User: The starting design is an antibody Fv against DNA gyrase subunit A from Aeromicrobium duanguangcaii.

Target: MRRHREPSHAEMLAQATDRLHIMQALDSALERWPEVSALAWEAESTEEFITQLGELLGIDETQATAVADLQLRRIPREQRAWIRAQVDEIKVELAHLRSTDPT

Starting design: VH: EVQLVESGGGLVKPGGSLRLSCAASGFTFSPRIFSWVRQTPEKRLEWVATILVTEGFIYFPDSVQGRFTISRDNAKNSLYLQMNSLRAEDTAVYYCARVGFLGGSPAFTSWGQGTTVTVSS VL: DIVMTQTPLSLSVTPGQPASISCKSSQSLDDYLYGNYLNWYLQKPGQSPQLLIYLASNRFSGVPDRFSGSGSGTDFTLKISRVEAEDVGVYYCLQNNMFPITFGGGTKVEIK

Predicted complex (target, then binder):
């Protein structure tokens, strides 16, 4: 079987970078969940909550929106560990991709 | 290429113990995620254990909780499954599998050849 | 626990003809960020399982395009557009949305 279309090295790097960008924010929010939930409880609106998340966690609006959309089922310890594990895996993949740059 | 090789299977009596090993090559073992999956004689697949990045994040289904433990030795690129208080229903081919993330979803992306455990009087 | 139900239990296909396998979950597998947490695996005779499809519809690297996955929520389908001899084996669906990770009972595909 001949190789079919695959993502380029640059595309793989960009995809992994984008995934890490979101996943790091989720991991950070879950690590500080009591603070995150307090912001949600006290906020007057979703827009205010997202702004306050950005300030609390030092994250951008895209990241804060992803945090605000987290399902409550992701908060239990086993689910948080799953997200942490994904972050660690992406970091290893990025390090590998950067070390094998074809330039 | 990624390779996983299980060993340590055998015949054991009910109530006995057995330790399975999984040797990994072709990748950096830590911080990778691994699972044990077993296949019964009826060809059903059952998840048995997952160890995440750190040993504080270990998960088992109720069917083996309290009887099985999982550990890893990053220096030896090895994963272990300690099985105690074995029962006839634990008879299966035991696979070691690497968990990879594809589009944000975990999947068993690499599997070993399996090692057979038979629990019989 | 999320129960995964596969149908049919076995399937006998004339070479070159299509095949279709159903997998139903007892709870929705949909995740707002990633889609549906449903994988398909093939175990060829004498081999270990191998990943075919992830997130319900994405082919894993090296999987021929005659394999396609579809569905959402609780109802999923794996299709083989033209079955070849190398496609013989047992097909399993799997959910990884929640622990415990659970598999369907399997669908045996044979050539007649």
């Amino acid at each position: 079987m001949r190789r079919h279309r695959e993502p380029s090295h640059a595309e793989m790097l960009a995809q992994a970078t984008d995934r890490l960008h979101i996943m790091q924010a989720l991991d950070s929010a879950l690590e500080r969940w009591p603070e995150v939930s307090a912001l949600a409880w006290e906020a007057e609106s979703t827009e205010e909550f997202i702004t306050q998340l950005g300030e609390l966690l030092g994250i951008d609006e895209t990241q804060a929106t992803a945090v605000a959309d987290l399902q409550l089922r992701r908060i239990p310890r086993e689910q948080r560990a799953w997200i942490r594990a994904q972050v660690d895996e992406i970091k290893v993949e990025l390090a590998h991709l950067r070390s094998t740059d074809p330039t | 290429e990624v390779q996983l090789v299980e060993s340590g299977g055998g015949l054991v009596k009910p109530g006995g113990s057995l330790r399975l090993s999984c040797a990994a090559s072709g990748f950096t073992f830590s911080p990778r995620i691994f699972s044990w999956v077993r296949q019964t004689p009826e060809k059903r697949l059952e998840w048995v254990a997952t160890i995440l990045v750190t040993e504080g994040f270990i998960y088992f289904p109720d069917s083996v909780q309290g009887r099985f433990t999982i550990s890893r030795d990053n220096a030896k690129n090895s994963l272990y499954l300690q099985m105690n208080s074995l029962r006839a229903e634990d008879t299966a081919v035991y696979y070691c599998a690497r968990v990879g993330f594809l589009g944000g979803s975990p999947a068993f992306t690499s599997w070993g050849q399996g090692t057979t455990v038979t629990v019989s009087s | 626990d999320i129960v995964m139900t596969q149908t049919p239990l076995s399937l006998s296909v004339t070479p070159g003809q299509p095949a279709s396998i159903s997998c139903k979950s007892s709870q929705s597998l949909d995740d707002y960020l990633y889609g549906n947490y449903l994988n398909w695996y093939l175990q060829k005779p004498g081999q270990s399982p191998q990943l075919l499809i992830y997130l319900a519809s994405n082919r894993f690297s090296g999987v021929p395009d005659r394999f396609s996955g579809s569905g959402s929520g609780t109802d999923f389908t794996l299709k083989i557009s033209r079955v070849e001899a190398e496609d013989v084996g047992v097909y399993y669906c799997l959910q990884n949305n929640m622990f415990p990770i659970t598999f369907g009972g399997g669908t045996k595909v044979e050539i007649k």

How does it sit?

Model: VH lies along the target's helix from Glu78 to Val92, with VH Ile33, Leu52 and Pro106 around Trp82, and VH Arg32 and Arg98 forming salt bridges to Glu89. VL reaches the target's Met23, Arg74 and the stretch from Ala66 to Gln71.

All structures and binding outcomes here come from computed models, not measurements. Numbering is sequential along each chain, and residues without a VH or VL label belong to the target.

User: Does VL Phe99Ser compromise recognition of the target?

Model: No, predicted recognition is essentially unaffected. The ring rests against Glu78 and Trp82, whereas serine hydrogen-bonds to Glu78, which may offset the lost packing. The starting sequence remains the working design.

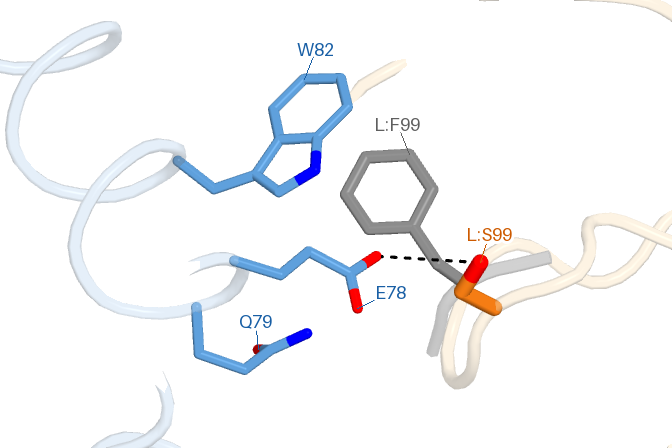
VL Phe99Ser, with the old side chain gray, the new one orange, and target residues Glu78, Gln79 and Trp82 blue. Each close-up shows one of several predicted models, with close polar atoms joined by dashes; the text follows the consensus of the predictions, so the two can differ.

User: How does the VL Leu33Phe design bind compared with the working design?

Model: It is predicted to bind more weakly, so leucine stays. Leucine only grazes Leu26 and Ala66. Phenylalanine gives no reliable pose, so a poor fit for the larger ring is only a guess.

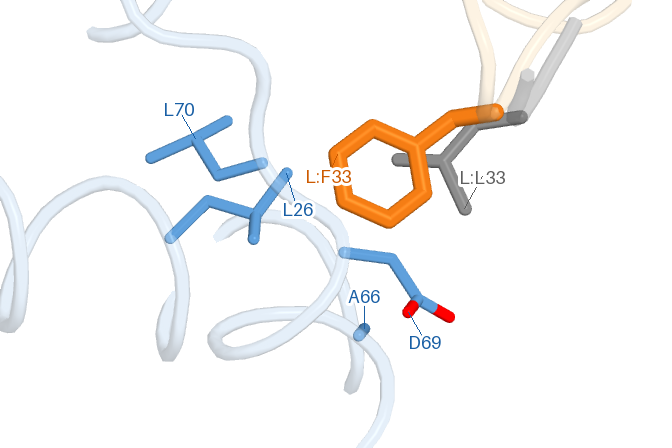
VL Leu33Phe beside Leu26, Ala66, Asp69 and Leu70.

User: What does VH Val99Arg do to binding?

Model: Decline, as modelled. Valine lies at the fringe of Trp82 and Glu89. Arginine might seem a partner for that glutamate, but this design cannot be placed with confidence. There may be too little room for a long, charged side chain, and valine is kept.

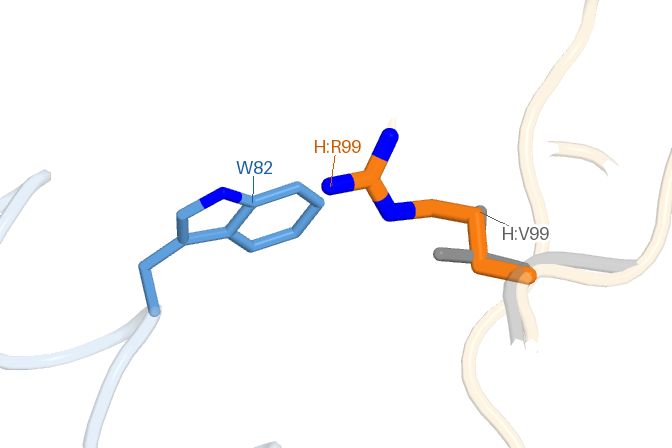
VH Val99Arg laid onto the earlier design's pose, near Trp82.

User: Do VH Ile33Lys and VL Tyr32Arg together leave binding better or worse?

Model: Far worse, by prediction, and neither is kept. The isoleucine packs against Trp82 and Ala85, while the tyrosine lies along Asp69 to Gln71 and hydrogen-bonds to the backbone of Ala66, Asp69 and Leu70. No dependable pose emerges afterward. Burying lysine's charge beside Trp82 could be costly, but the two effects cannot be separated.

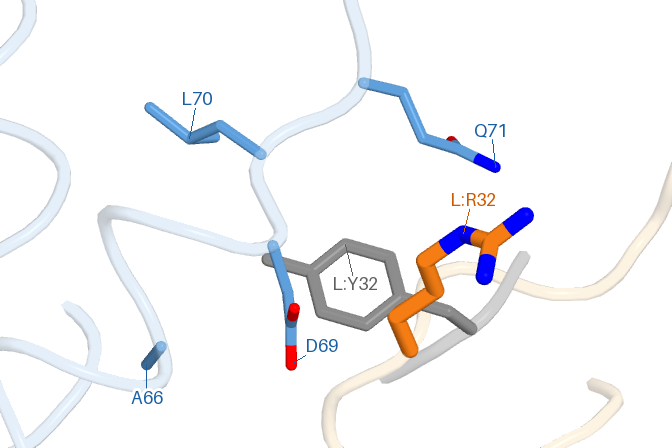
VL Tyr32Arg with Ala66, Asp69, Leu70 and Gln71.

User: Does VH Leu52Tyr with VH Gly56Tyr compromise recognition?

Model: Yes, predicted recognition is severely compromised, and both are dropped. The leucine fits against Ala81, Trp82 and Ala85, and the glycine has no lasting target contact. Two added rings might crowd the helix or distort their own loop, though there is no trustworthy pose to show it.

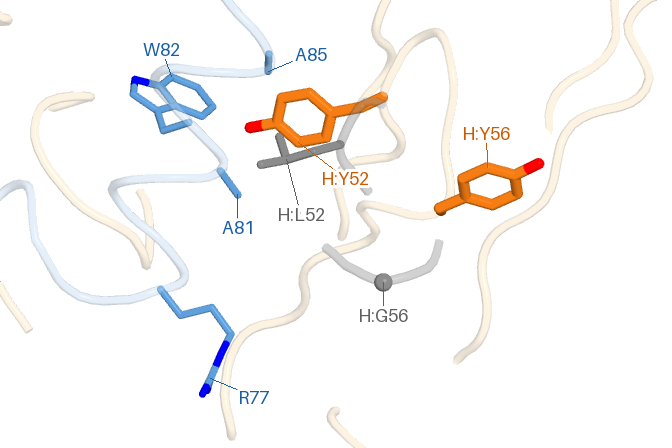
VH Leu52Tyr and VH Gly56Tyr with Arg77, Ala81, Trp82 and Ala85.

User: How does VL Asp30Asn compare with the working design?

Model: It is predicted to bind more tightly and is carried forward. Both side chains merely brush Gln71, so direct contact does not explain the gain. Nearby, VL Leu33 settles against Leu26, Ala66 and Asp69, while VL Tyr32 loses its Ala66 hydrogen bond and Leu70 packing. Removing the charge may let the loop reseat.

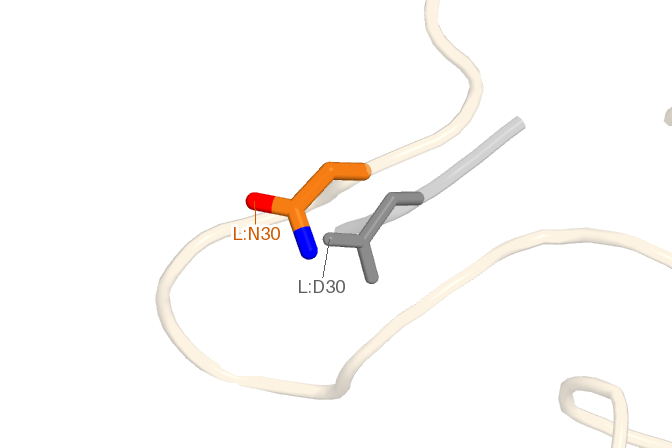
VL Asp30Asn, with no target residue close enough to draw.

User: Give me a verdict on the effect of VL Tyr37Leu.

Model: Decline, in the prediction. Tyrosine lies against Arg74, which leucine hardly reaches. VL Leu33 also loses packing on Ala66 and Asp69, and VL Ser61 its hydrogen bond to Glu6, although VL Asp31 gains a salt bridge to Arg73. The ring probably supports both the arginine and the loop, and it stays.

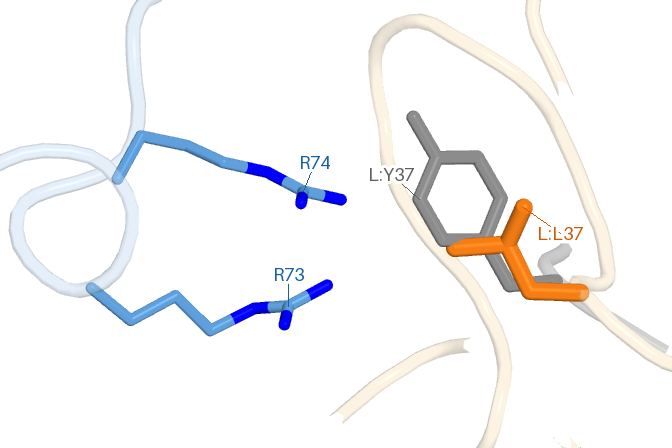
VL Tyr37Leu beside Arg73 and Arg74.

User: Is binding better or worse with VL Asp31Asn?

Model: Worse, as computed, so aspartate is retained. Its salt bridge to Arg74 gives way to a glancing contact, and VL Leu33 comes off Asp69. Unlike the charge at VL position 30, this one has a direct partner, which likely explains the cost of neutralizing it.

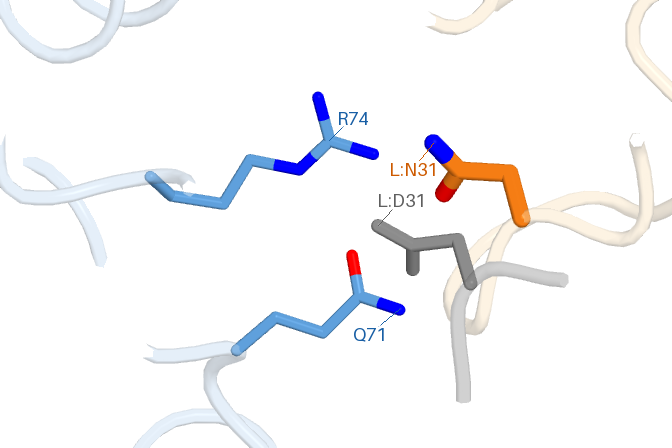
VL Asp31Asn with Gln71 and Arg74.

User: Does VH Phe29Tyr compromise recognition?

Model: No, predicted recognition improves, and the substitution joins the working design. The ring keeps its packing on Val92 and Glu93 and now reaches His96, while VH Tyr59 gains a hydrogen bond to the Glu78 backbone. The added hydroxyl plausibly suits this polar end of the helix.

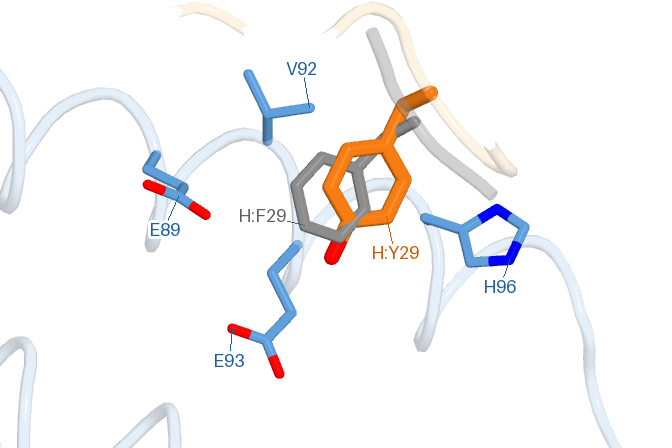
VH Phe29Tyr with Glu89, Val92, Glu93 and His96.

User: How does the VL Tyr34Phe design bind by comparison?

Model: More tightly in the model, so it becomes the working design. Tyrosine contacts Met23, and phenylalanine contacts both Met23 and Leu26, suggesting that this hydrophobic patch prefers a ring without a hydroxyl. Elsewhere, the VH Gly104 backbone gains a hydrogen bond to Gln86, and VH Tyr59 loses its bond to Glu78.

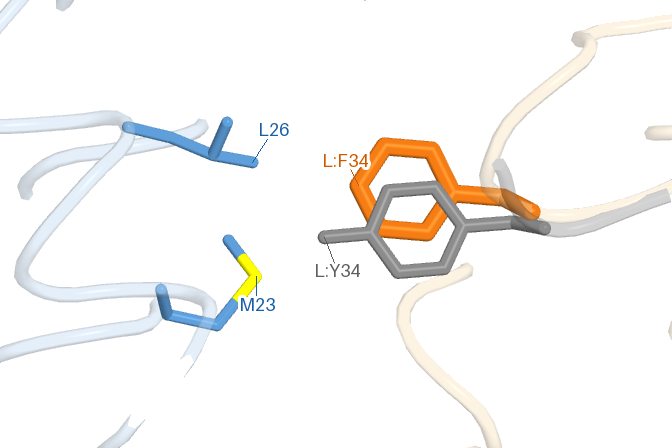
VL Tyr34Phe beside Met23 and Leu26.

User: What follows from VH Phe101Gly plus VL Tyr32Ser?

Model: Improvement, by prediction, and both are carried forward. Glycine gives up the ring's packing on Trp82, Ala85, Gln86 and Glu89, and only skims Glu89 and Glu93. Serine hydrogen-bonds to the Asp69 backbone and packs against Gln71, two residues the tyrosine only grazes by this stage.

Hydrogen bonds form from VH Thr28 to His96 and from the VH Gly103 backbone to Glu93, and VH Thr54 meets Asp88. Meanwhile VH Thr50 and VH Val99 lose their Trp82 packing, and VH Gly104 its Gln86 bond. Smaller side chains may let the Fv settle differently, but neither substitution can take the credit alone.

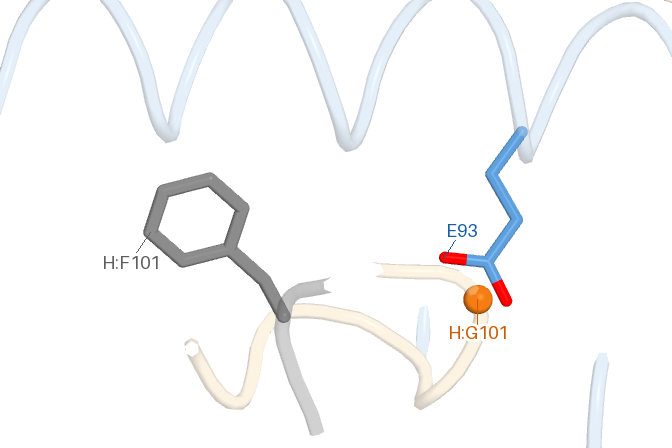
VH Phe101Gly near Glu93, with the old binder laid onto the new pose.

User: Does VH Phe57Tyr leave binding better or worse?

Model: Neither; predicted binding is about equal, and phenylalanine stays. Both rings lie against Glu78 and Ala81. VH Tyr59 gains a hydrogen bond to the Trp82 backbone, without evident benefit.

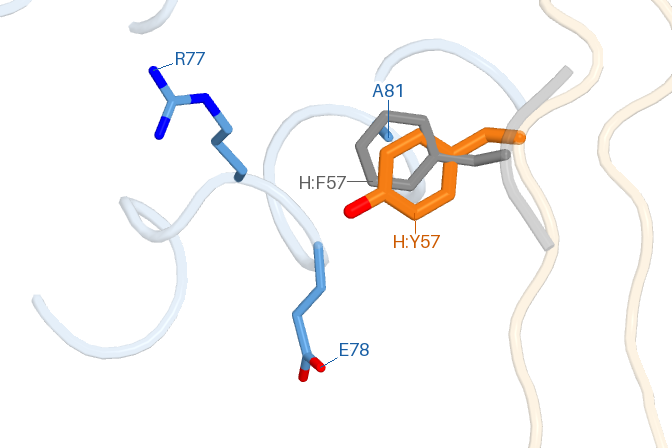
VH Phe57Tyr with Arg77, Glu78 and Ala81.

User: Does VH Gly101Phe with VH Ser105Asn compromise recognition?

Model: Yes, modelled recognition suffers, and neither is adopted. The restored ring packs against Ala85, Gln86 and Glu89, while asparagine loses serine's faint contact with Arg19. VH Thr50 and VH Val99 regain Trp82, but VH Thr28 loses its His96 bond, and VH Arg32 its Asp88 packing and backbone bond to Glu89. The ring may displace that loop, though the asparagine could also be responsible.

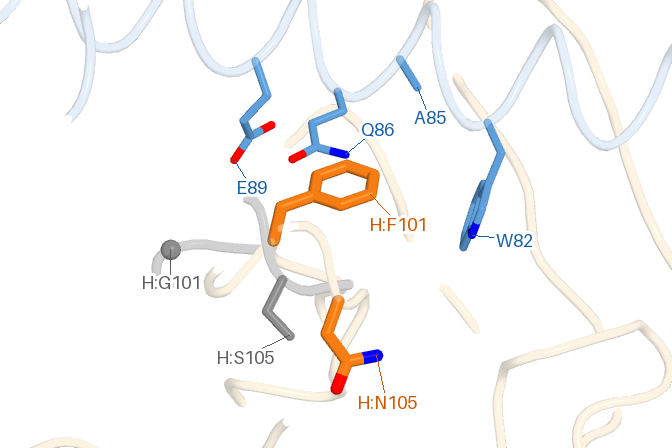
VH Gly101Phe and VH Ser105Asn with Trp82, Ala85, Gln86 and Glu89, the old binder laid onto the new pose.

User: How does a design with VH Gly100Ser and VL Asn97Asp compare?

Model: It is predicted to bind far more weakly, so both are set aside. VH position 100 only brushes Glu89 either way. Aspartate replaces asparagine's side-chain and backbone hydrogen bonds to Arg74 with salt bridges to Arg73 and Arg74. VH Thr28 loses His96, VH Tyr29 trades Glu93 for Ala95, and VH Ile33 gains Glu89. This rearrangement may outweigh the new salt bridges, and either substitution could cause it.

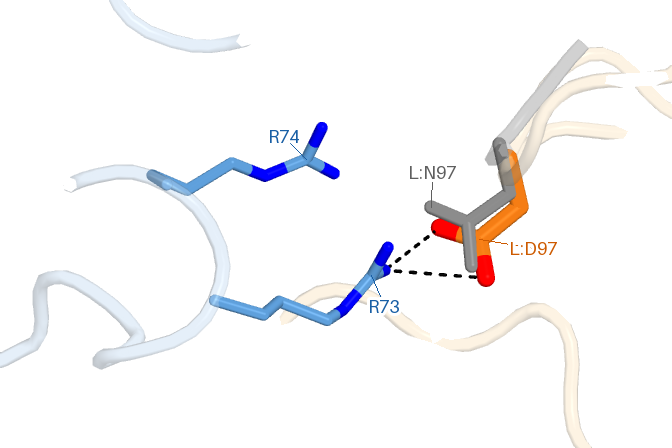
VL Asn97Asp beside Arg73 and Arg74.

User: What is the binding consequence of VL Leu33Ile?

Model: None, or nearly none, as predicted. Isoleucine keeps the packing on Leu26 and Ala66 and adds Asp69 and Leu70. The two similarly sized aliphatic side chains seem to serve equally, and leucine remains.

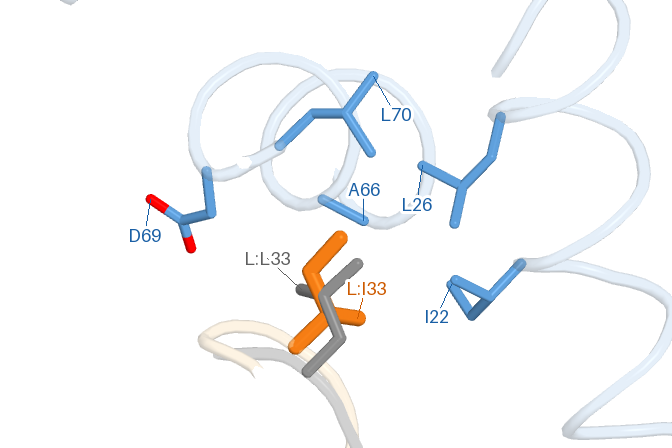
VL Leu33Ile with Ile22, Leu26, Ala66, Asp69 and Leu70.

User: Does VL Leu33Gly leave binding better or worse?

Model: Far worse, in the prediction, and it is not kept. Glycine abandons Leu26 and Ala66 and scarcely reaches Asp69. VL Ser32 shifts from Gln71 to Leu26, and VL Tyr54 gains a hydrogen bond to Gln15, while VH Arg32 loses packing on Val92 and VH Thr54 on Asp88. The leucine appears to be an anchor that helps position both chains.

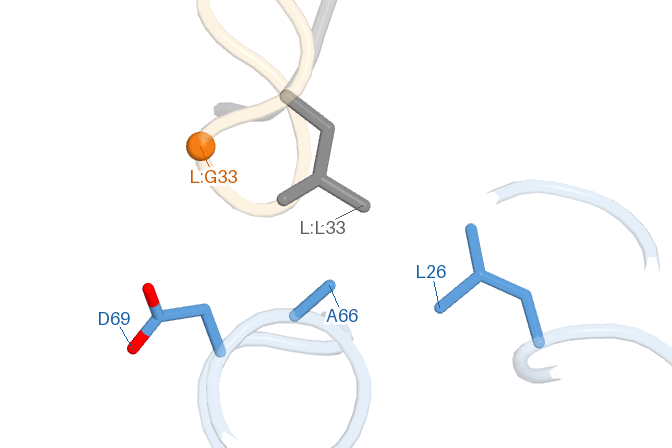
VL Leu33Gly with Leu26, Ala66 and Asp69.

User: Which design is best overall?

Model: The one combining VH Phe29Tyr and Phe101Gly with VL Asp30Asn, Tyr32Ser and Tyr34Phe. It is predicted to bind far better than the start, and its interface is modelled with confidence.

Final design: VH: EVQLVESGGGLVKPGGSLRLSCAASGFTYSPRIFSWVRQTPEKRLEWVATILVTEGFIYFPDSVQGRFTISRDNAKNSLYLQMNSLRAEDTAVYYCARVGGLGGSPAFTSWGQGTTVTVSS VL: DIVMTQTPLSLSVTPGQPASISCKSSQSLNDSLFGNYLNWYLQKPGQSPQLLIYLASNRFSGVPDRFSGSGSGTDFTLKISRVEAEDVGVYYCLQNNMFPITFGGGTKVEIK

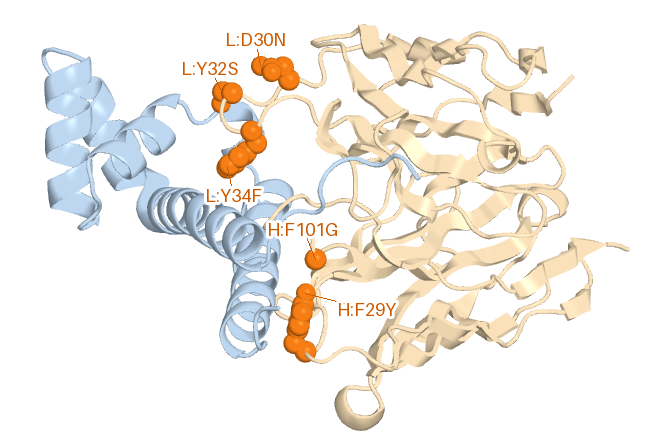
The final complex, with the target pale blue, the binder pale orange and the side chains that differ from the start as orange spheres.

User: What does this target want from a binder?

Model: The predictions favor hydrophobic cover around Trp82 from VH Ile33, Leu52 and Pro106, with polar partners along the helix: VH Glu55 for Arg84, VH Arg98 for Glu89, and VH Thr28 and Tyr29 at His96. The patch around Met23, Leu26 and Ala66 suits phenylalanine at VL 34 and leucine or isoleucine at VL 33. Arg74 is served by VL Asp31 and Asn97. Tyrosine at VL 37 and neutral asparagine at VL 30 are also favored, as is the small pair of VH Gly101 and VL Ser32. VL 99 tolerates serine, and VH 57 tyrosine.

The predictions argue against glycine or phenylalanine at VL 33, asparagine at VL 31, leucine at VL 37 and arginine at VH 99. As pairs, they also disfavor positive charges at VH 33 and VL 32, tyrosines at VH 52 and 56, VH Phe101 with VH Asn105, and VH Ser100 with VL Asp97.